# Substitutions in a nanobody designed against peptidase C26

The target was peptidase C26 from the TACK group: MKLFRHVFNTSLHVLLGDKLVLIGVTSYYNWAEGLIQLRDRYLRKILNEGASVLIIPPFFSDEIADSLDGLVLSGGDDVDPRFYGELPRDVGSIEPIRDETEIKLIREFRRRDKPVMGICRGAQVINVSMGGTLIQDIKTEVSGAIKHWWSRRESEVPYWHPTHRVRIDRDSMLFNIIGNEVIWVNSFHHQAIKRVGSGLKAVAWSDDGIIEAVEAEKGFLLGIQWHPEGMEDEPSRRIFKSFVEACKK

The starting nanobody, numbered sequentially rather than by an antibody scheme, was: QVQLQESGGGLVQPGGSLRLSCAASGFPFSYVKMYWVRQAPEKGLEWVSTISVGGGSTYYKESVKGRFTVSRDNAKNTLYLQMNSLKPEDAAQYYCATNLTGDGEDEINYRGQGTQVTVSS

Structure prediction before any mutation:
């Protein structure tokens, strides 16, 4: 209760004293409880940079793009392979209504030249929305892959713990944001981008060649395969700061 | 009203077989990865098996590999566990389980009431 009150009061001051920046964040459906849910860390990272947030249900209309300044696609279940022309092989749980909703939202934000950032699953949805494909399961489909999935069921590592490095293309927007060619990141994914979608380029890789980030050739469209919202390091802060600054235009 | 209802437990001799069933309702079963977990008295919850959405990939705890087989019938919203060559250490309350939060994590956050498997000589 006290934390929500502090966060709300801070957002109210921003709304009253400065230009409103309102960022939508996609969410997931909890079938056990009948709830729309989102991990609070996505919201905290945006609020800490001085923007306001709106939680977008996984079945909401894409028409909200006119009212928002930017879009964040949160993590979640696997993307339904039907959306990239494949049959399921080693796919985990899926949420096809969320997939369809988010693909439409990305297109509407891009049409309006508004910033979009995707995190983990969100990066994969960005790629699919642009005509790309996914590796359905790294462990079974990529020879020599390093470990990208650290089980929460087994509590193998803390959520914030970096488990591998990524190399960032020096000519990328992402490099300009982070300022380092090599960083260490957390990793909680078993799928990855395979064929990069039209108008996107891969800009970060792990040592096994897995794509860890994509960005648009034009405008602010950024997909990040790790979870910067769960980390307290400087690269993560710069990612959210740069996204929020892009939404101010 | 999400519901997972396990059945098929019972008393069996060492080396015997049982087939567990789990009837699911209230969520789109065919979109959800499913688990079998078990709990012996005064022990923690132990993962036993995982099955993918389409049923094509199955995973097992090392101590049950070759003896247990997980399967699913998505048309009937039913999960199965065939248990062969049962041992006393397999005695436990067995649950079908899943993560229904949609958050993409593998933490188990929903399970049924369970069915008891007892192995005695």
């Amino acid at each position: 209760m006290k934390l929500f009150r502090h966060v709300f009061n801070t957002s109210l001051h921003v709304l009253l004293g400065d230009k409103l920046v309102l960022i939508g964040v996609t969410s997931y459906y909890n079938w056990a409880e009948g709830l729309i849910q989102l991990r609070d860390r996505y919201l905290r990272k945006i609020l800490n940079e001085g923007a306001s947030v709106l939680i977008i249900p996984p079945f909401f209309s894409d028409e909200i793009a006119d009212s928002l300044d930017g879009l964040v696609l949160s993590g979640g279940d696997d993307v339904d392979p039907r959306f990239y022309g494949e049959l399921p092989r080693d796919v985990g749980s899926i949420e096809p209504i969320r997939d369809e909703t988010e693909i439409k939202l990305i297109r509407e934000f891009r049409r309006r030249d508004k910033p979009v950032m995707g995190i983990c699953r969100g990066a994969q949805v960005i790629n699919v929305s642009m005509g790309g494909t996914l590796i359905q399961d790294i462990k079974t489909e990529v020879s020599g892959a390093i470990k990208h999935w650290w089980s929460r069921r087994e509590s193998e590592v803390p959520y914030w713990h970096p488990t591998h490095r990524v190399r960032i293309d020096r000519d990328s927007m992402l490099f300009n944001i982070i300022g380092n060619e090599v960083i260490w990141v957390n990793s909680f994914h078993h799928q990855a981008i395979k064929r990069v979608g039209s108008g996107l380029k891969a800009v970060a890789w792990s040592d096994d060649g897995i794509i860890e980030a994509v960005e648009a050739e034009k405008g602010f469209l950024l997909g990040i395969q790790w979870h910067p919202e769960g980390m307290e390091d400087e690269p993560s802060r710069r990612i959210f700061k740069s996204f929020v600054e892009a939404c101010k235009k | 009203q999400v519901q997972l209802q396990e059945s098929g437990g019972g008393l069996v001799q060492p080396g015997g077989s049982l087939r567990l069933s789990c009837a699911a309702s209230g969520f789109p079963f065919s979109y959800v990865k499913m688990y079998w977990v078990r709990q012996a008295p005064e022990k923690g919850l132990e993962w036993v098996s995982t099955i993918s959405v389409g049923g094509g990939s199955t995973y097992y705890k090392e101590s049950v590999k070759g003896r247990f087989t997980v399967s699913r019938d998505n048309a009937k919203n039913t999960l199965y566990l065939q248990m062969n060559s049962l041992k006393p250490e397999d005695a436990a309350q067995y649950y079908c389980a899943t993560n229904l939060t949609g958050d993409g994590e593998d933490e188990i956050n929903y399970r049924g009431q369970g069915t008891q498997v007892t192995v005695s000589s």

All structures, and each substitution's effect on binding, were computed rather than measured.

## L100H

Replacing Leu100 in the binder's CDR3 with histidine caused a large predicted loss. Leucine had rested against target Trp31 and Ala32, with a main-chain hydrogen bond to Trp31. The variant could not be placed reliably on the target, so the cause was uncertain, but a rigid, polar ring may have fitted poorly against those nonpolar side chains.

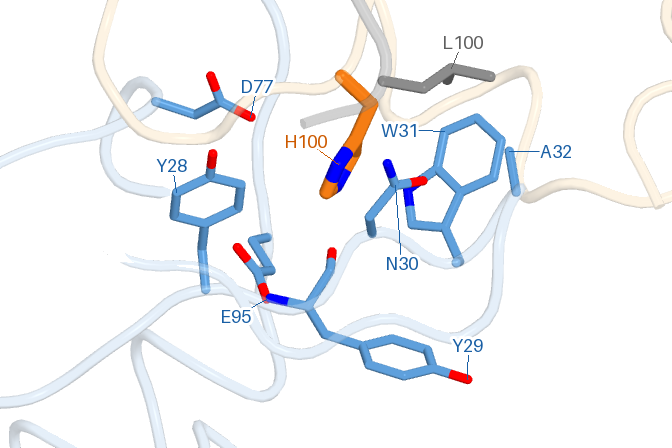
L100H, with the old side chain in gray, the new one in orange and target residues, including Asn30, Trp31 and Ala32, in blue. Only one of the repeated predictions is pictured each time, with dashes for its possible hydrogen bonds; some don't hold up in repeat predictions, and the text doesn't count them.

## D103S

The CDR3 substitution D103S left computed binding about the same and was not carried forward. Binder Asp103 had touched target Tyr28 and formed a salt bridge with target Arg39. Serine kept the aromatic contact but gave up the charge pair. That bridge appeared dispensable, perhaps because binder Glu105 and Glu107 also paired with Arg39.

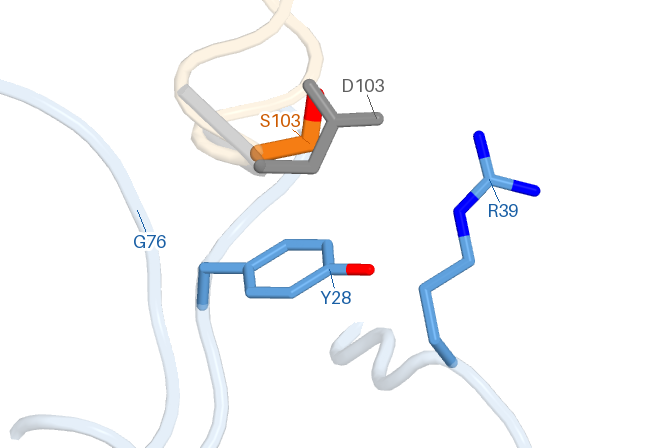
D103S beside target Tyr28, Arg39 and Gly76.

## G102H

Computed binding went down when histidine replaced Gly102 in CDR3. Glycine had only brushed the target, whereas histidine lay against target Asp77 and Glu95 and hydrogen-bonded to Asp77. Farther along the loop, however, binder Asp106 lost its hydrogen bonds to target Ser151 and the Arg152 backbone. Making room for the ring may have displaced the loop at a cost that the new contacts did not repay.

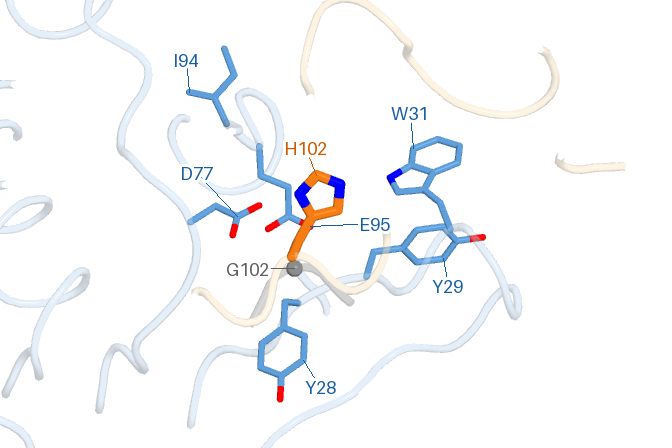
G102H with target Tyr28, Tyr29, Asp77 and Glu95.

## G104H

The G104H variant, also in CDR3, was less likely to bind than the starting design, by the model. The backbone of Gly104 had hydrogen-bonded to target Asp77. Histidine lost that bond and leaned on target Gly76, while binder Asp106 lost contact with target Trp149 and Ser151. Glycine permits close approaches and backbone angles that other residues resist, and the loop probably relied on this freedom.

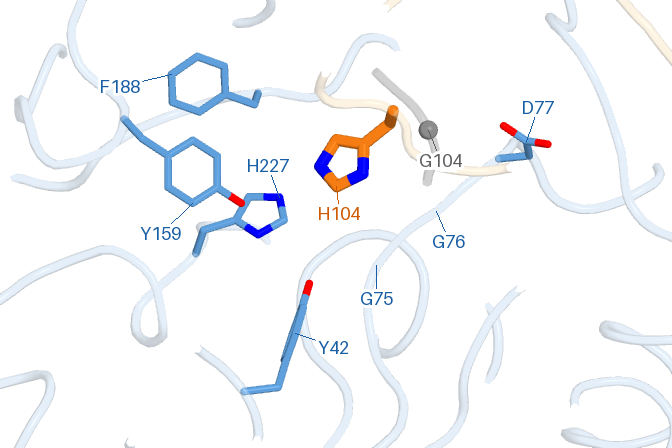
G104H near target Gly76, Asp77, Phe188 and His227.

## E107W

Tryptophan in place of CDR3 Glu107 brought a predicted loss. Glutamate had formed a salt bridge with target Arg39 and lain against Arg152; the neutral indole touched target Arg153 instead. Binder Asp106 also lost its bonds to target Ser151 and Arg152. Either the missing negative charge or the added bulk could have been unfavorable in this arginine-rich region.

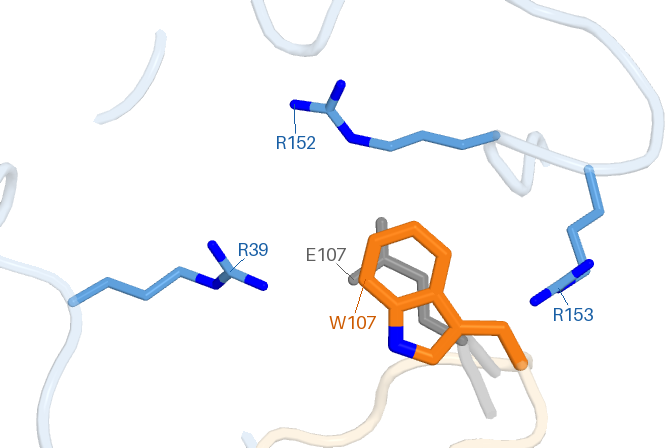
E107W among target Arg39, Arg152 and Arg153.

## S57R

In CDR2, S57R lowered computed binding. Serine had hydrogen-bonded to target Asp90, and arginine turned that interaction into a salt bridge. Contacts shifted in CDR3 as well, with gains at binder Glu105 and Glu107 and losses at Asp106. Although the new charges were complementary, their pairing may not have covered the cost of desolvating and immobilizing a long side chain.

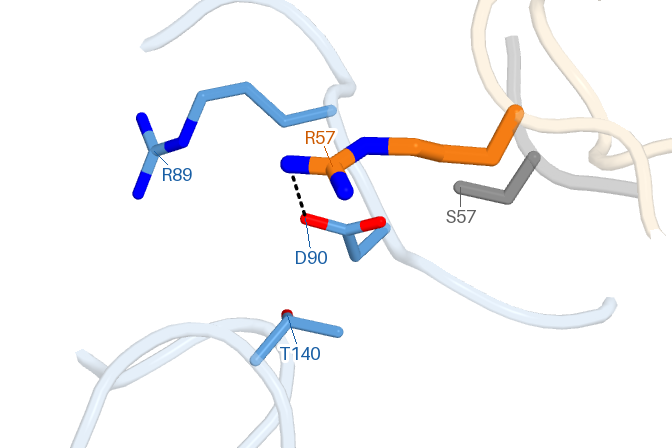
S57R with target Arg89, Asp90 and Thr140.

## D106P

Proline at CDR3 position 106 made no appreciable difference to predicted binding, and the starting sequence remained the best design so far. Asp106 had touched target Trp149, hydrogen-bonded to Ser151 and the backbones of Arg152 and Arg153, and formed a salt bridge with Arg153. Proline retained only packing against Trp149 and Ser151. The polar network may have been worth less than it looked, or new contacts, such as binder Val53 against target Val91, may have compensated.

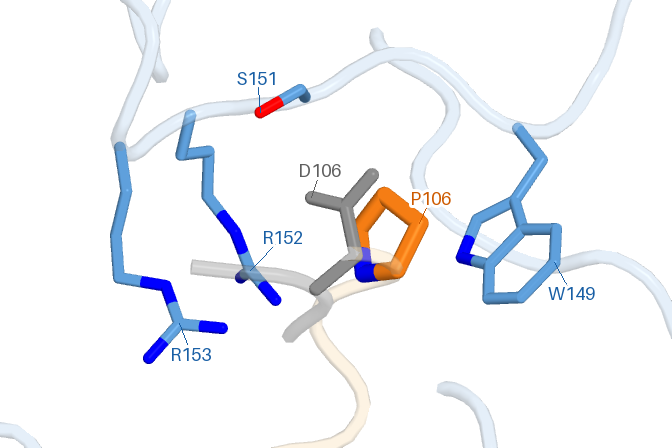
D106P beside target Trp149, Ser151, Arg152 and Arg153.

## D106R

Reversing the charge with D106R left the nanobody about as likely to bind, by the model, and the substitution was not kept. Arginine stayed against target Trp149 but found different polar partners, forming a salt bridge with target Asp137 and a hydrogen bond with His190. Tolerance of such dissimilar residues suggested that disturbed Asp106 contacts did not by themselves explain the earlier predicted losses.

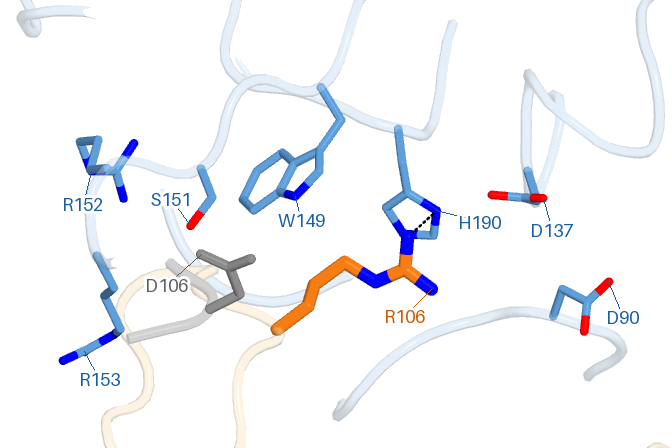
D106R with target Asp137, Trp149, Arg153 and His190.

## G104Y

Computed binding fell sharply with tyrosine in place of CDR3 Gly104. No dependable arrangement of the complex emerged, so the fate of the backbone hydrogen bond to target Asp77 was unknown. Together with G104H, the result suggested that an aromatic ring either lacked room here or prevented the loop from adopting its bound shape.

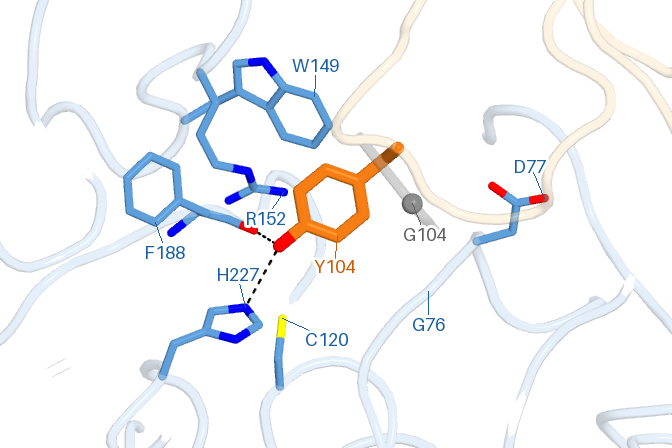
G104Y near target Gly76, Asp77, Trp149 and Phe188.

## V53W

The CDR2 substitution V53W produced a predicted loss. Valine had made only glancing contact with target Val91, Gly92 and Ser93, while tryptophan reached target Pro81, Pro88 and Ile94. These were plausible nonpolar partners for an indole, and the contacts alone did not explain the result.

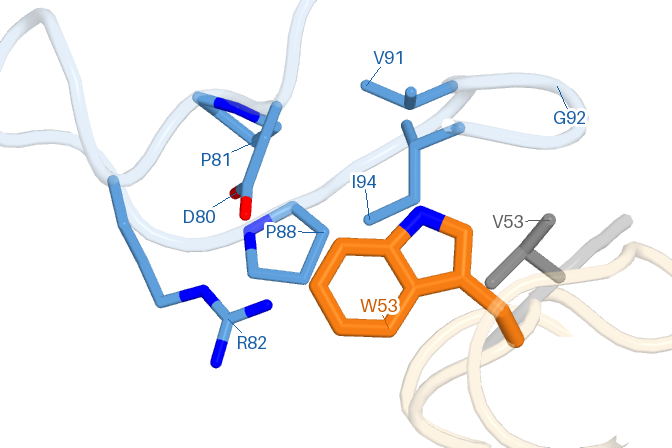
V53W among target Pro81, Pro88, Val91 and Ile94.

## T101Q

With glutamine replacing Thr101 in CDR3, the nanobody was far less likely to bind, by the model. Threonine had sat against target Asn30, but the variant's position was too uncertain for its contacts to be read. The short, branched side chain may have helped to shape the loop in a way that the longer, more flexible glutamine could not.

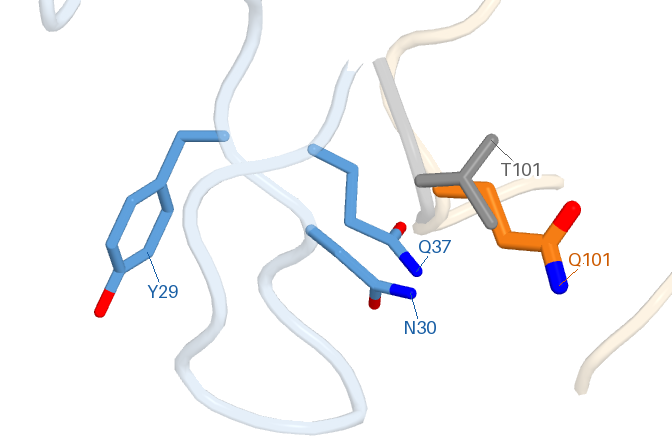
T101Q beside target Tyr29, Asn30 and Gln37.

## L100S

Shortening CDR3 Leu100 to serine led to a large predicted loss, and no trustworthy structure of the complex was obtained. Serine could in principle have kept the main-chain bond to target Trp31, but it offered little nonpolar surface to Trp31 and Ala32. Excess bulk was thus unlikely to be the only hazard at this position.

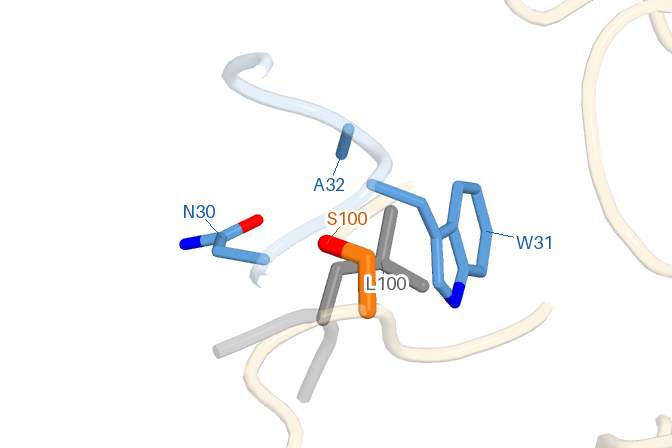
L100S with target Asn30, Trp31 and Ala32.

## L100T

Threonine at the same position gave a predicted gain, and the L100T variant became the best design so far. It preserved leucine's packing against target Trp31 and Ala32 and the main-chain bond to Trp31, while adding a hydrogen bond to target Asn30. Threonine carries both a hydroxyl and a methyl group, which probably suited this partly polar patch.

The surroundings adjusted too. Binder Val32 and Thr98 met target Trp31 as binder Pro28 left it, binder Thr101 lost contact with Asn30, and binder Val53 gained a main-chain hydrogen bond with target Val91.

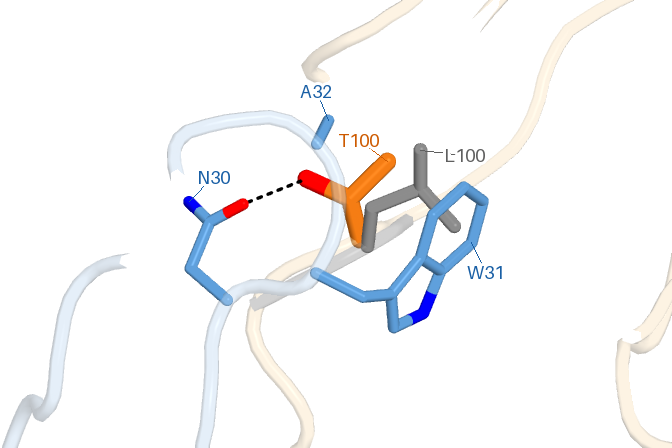
L100T with target Asn30, Trp31 and Ala32.

## S52V

Adding the CDR2 substitution S52V to L100T raised computed binding, and this variant became the best design so far. Like serine, valine only grazed target Arg89, Asp90 and Val91, so its own contacts did not account for the gain. Neighboring binder Val53 gained contact with target Pro88, although binder Trp47 and Ser57 stopped packing against target Arg153 and Asp90, respectively. Valine may have acted indirectly, by changing how CDR2 was held.

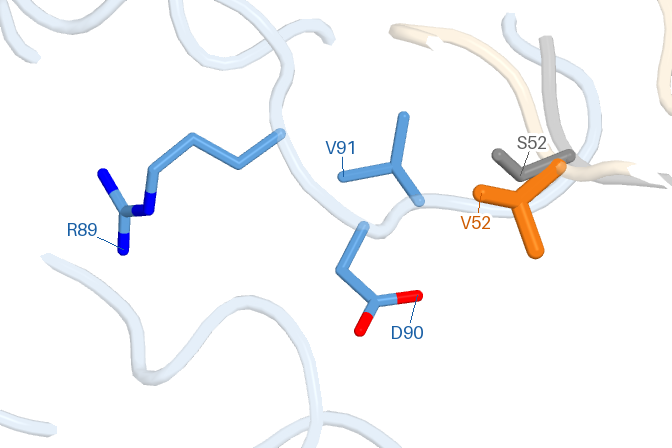
S52V near target Arg89, Asp90 and Val91.

## T100L

Restoring leucine with T100L, while retaining Val52, brought computed binding down. In the best design so far, Thr100 hydrogen-bonded to target Asn30 and touched Ala32, leaving Trp31 to other binder residues. Leucine engaged Trp31 through packing and a main-chain bond, but lacked the bond to Asn30. Binder Pro28 returned to Trp31, while binder Val2 and Val32 withdrew from it. The predicted preference for threonine therefore held with either residue at position 52.

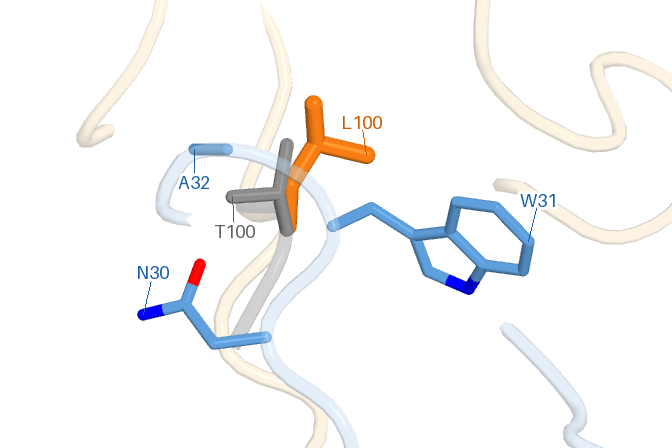
T100L beside target Asn30, Trp31 and Ala32.

## T100S

T100S caused a large predicted loss relative to the best design so far. Serine kept the hydrogen bond to target Asn30, touched Trp31 and Ala32, and made a main-chain bond with Trp31, so local contacts offered little explanation. Elsewhere, binder Val53 stopped packing against target Val91, and binder Asp106 lost its salt bridge to target Arg153. A hydroxyl alone was evidently insufficient; threonine's methyl group may have filled space or restrained the loop.

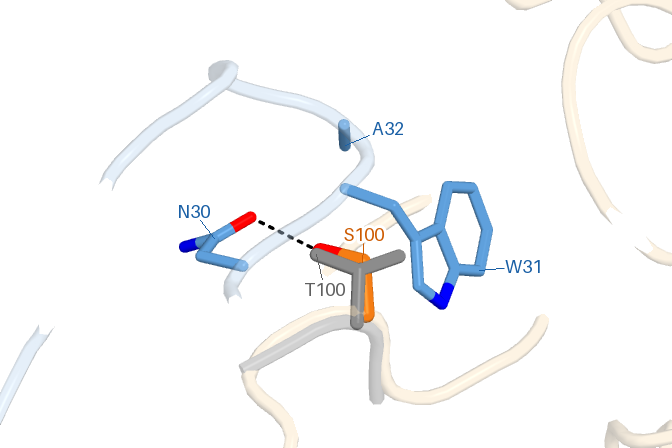
T100S beside target Asn30, Trp31 and Ala32.

## The design with S52V and L100T

The best design overall carried S52V and L100T. By the model, it was far more likely to bind than the starting nanobody, and its interface was predicted with confidence.

Its sequence was: QVQLQESGGGLVQPGGSLRLSCAASGFPFSYVKMYWVRQAPEKGLEWVSTIVVGGGSTYYKESVKGRFTVSRDNAKNTLYLQMNSLKPEDAAQYYCATNTTGDGEDEINYRGQGTQVTVSS

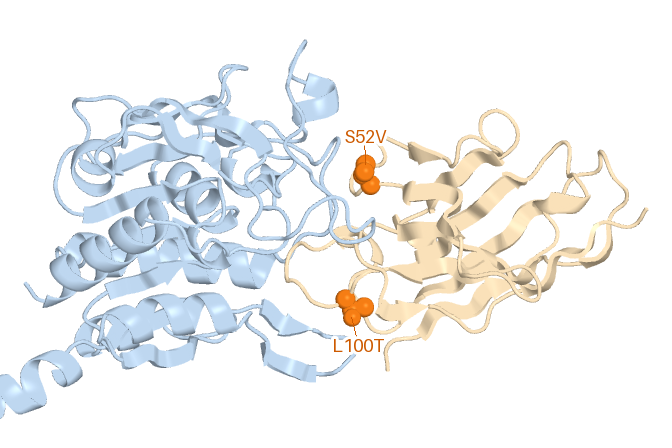
The whole final complex, with the target in pale blue, the binder in pale orange and the side chains from S52V and L100T as orange spheres.

## What the predictions favored

The modelled interface combined nonpolar packing, backbone hydrogen bonds and charge pairing. Binder Val2, Phe27 and Val32 gathered around target Trp31, while binder Thr100 and Tyr110 met Ala32. The backbones of binder Tyr31, Lys33 and Val53 bonded to the target loop from Val91 to Ile94, and those of binder Gly102 and Gly104 bonded to target Asp77. Acidic CDR3 residues at 103 and 105 to 107 faced target Arg39, Arg152 and Arg153, although Asp103 and Asp106 were individually replaceable.

The predictions favored compact side chains: threonine at binder position 100, combining a hydrogen-bonding group with a nonpolar branch, along with valine at 52, threonine retained at 101 and glycine at 102 and 104. They disfavored serine or histidine at 100, longer polar side chains at 57 and 101, and aromatic rings at 53, 102, 104 and 107, even where the larger residue made new contacts with the target.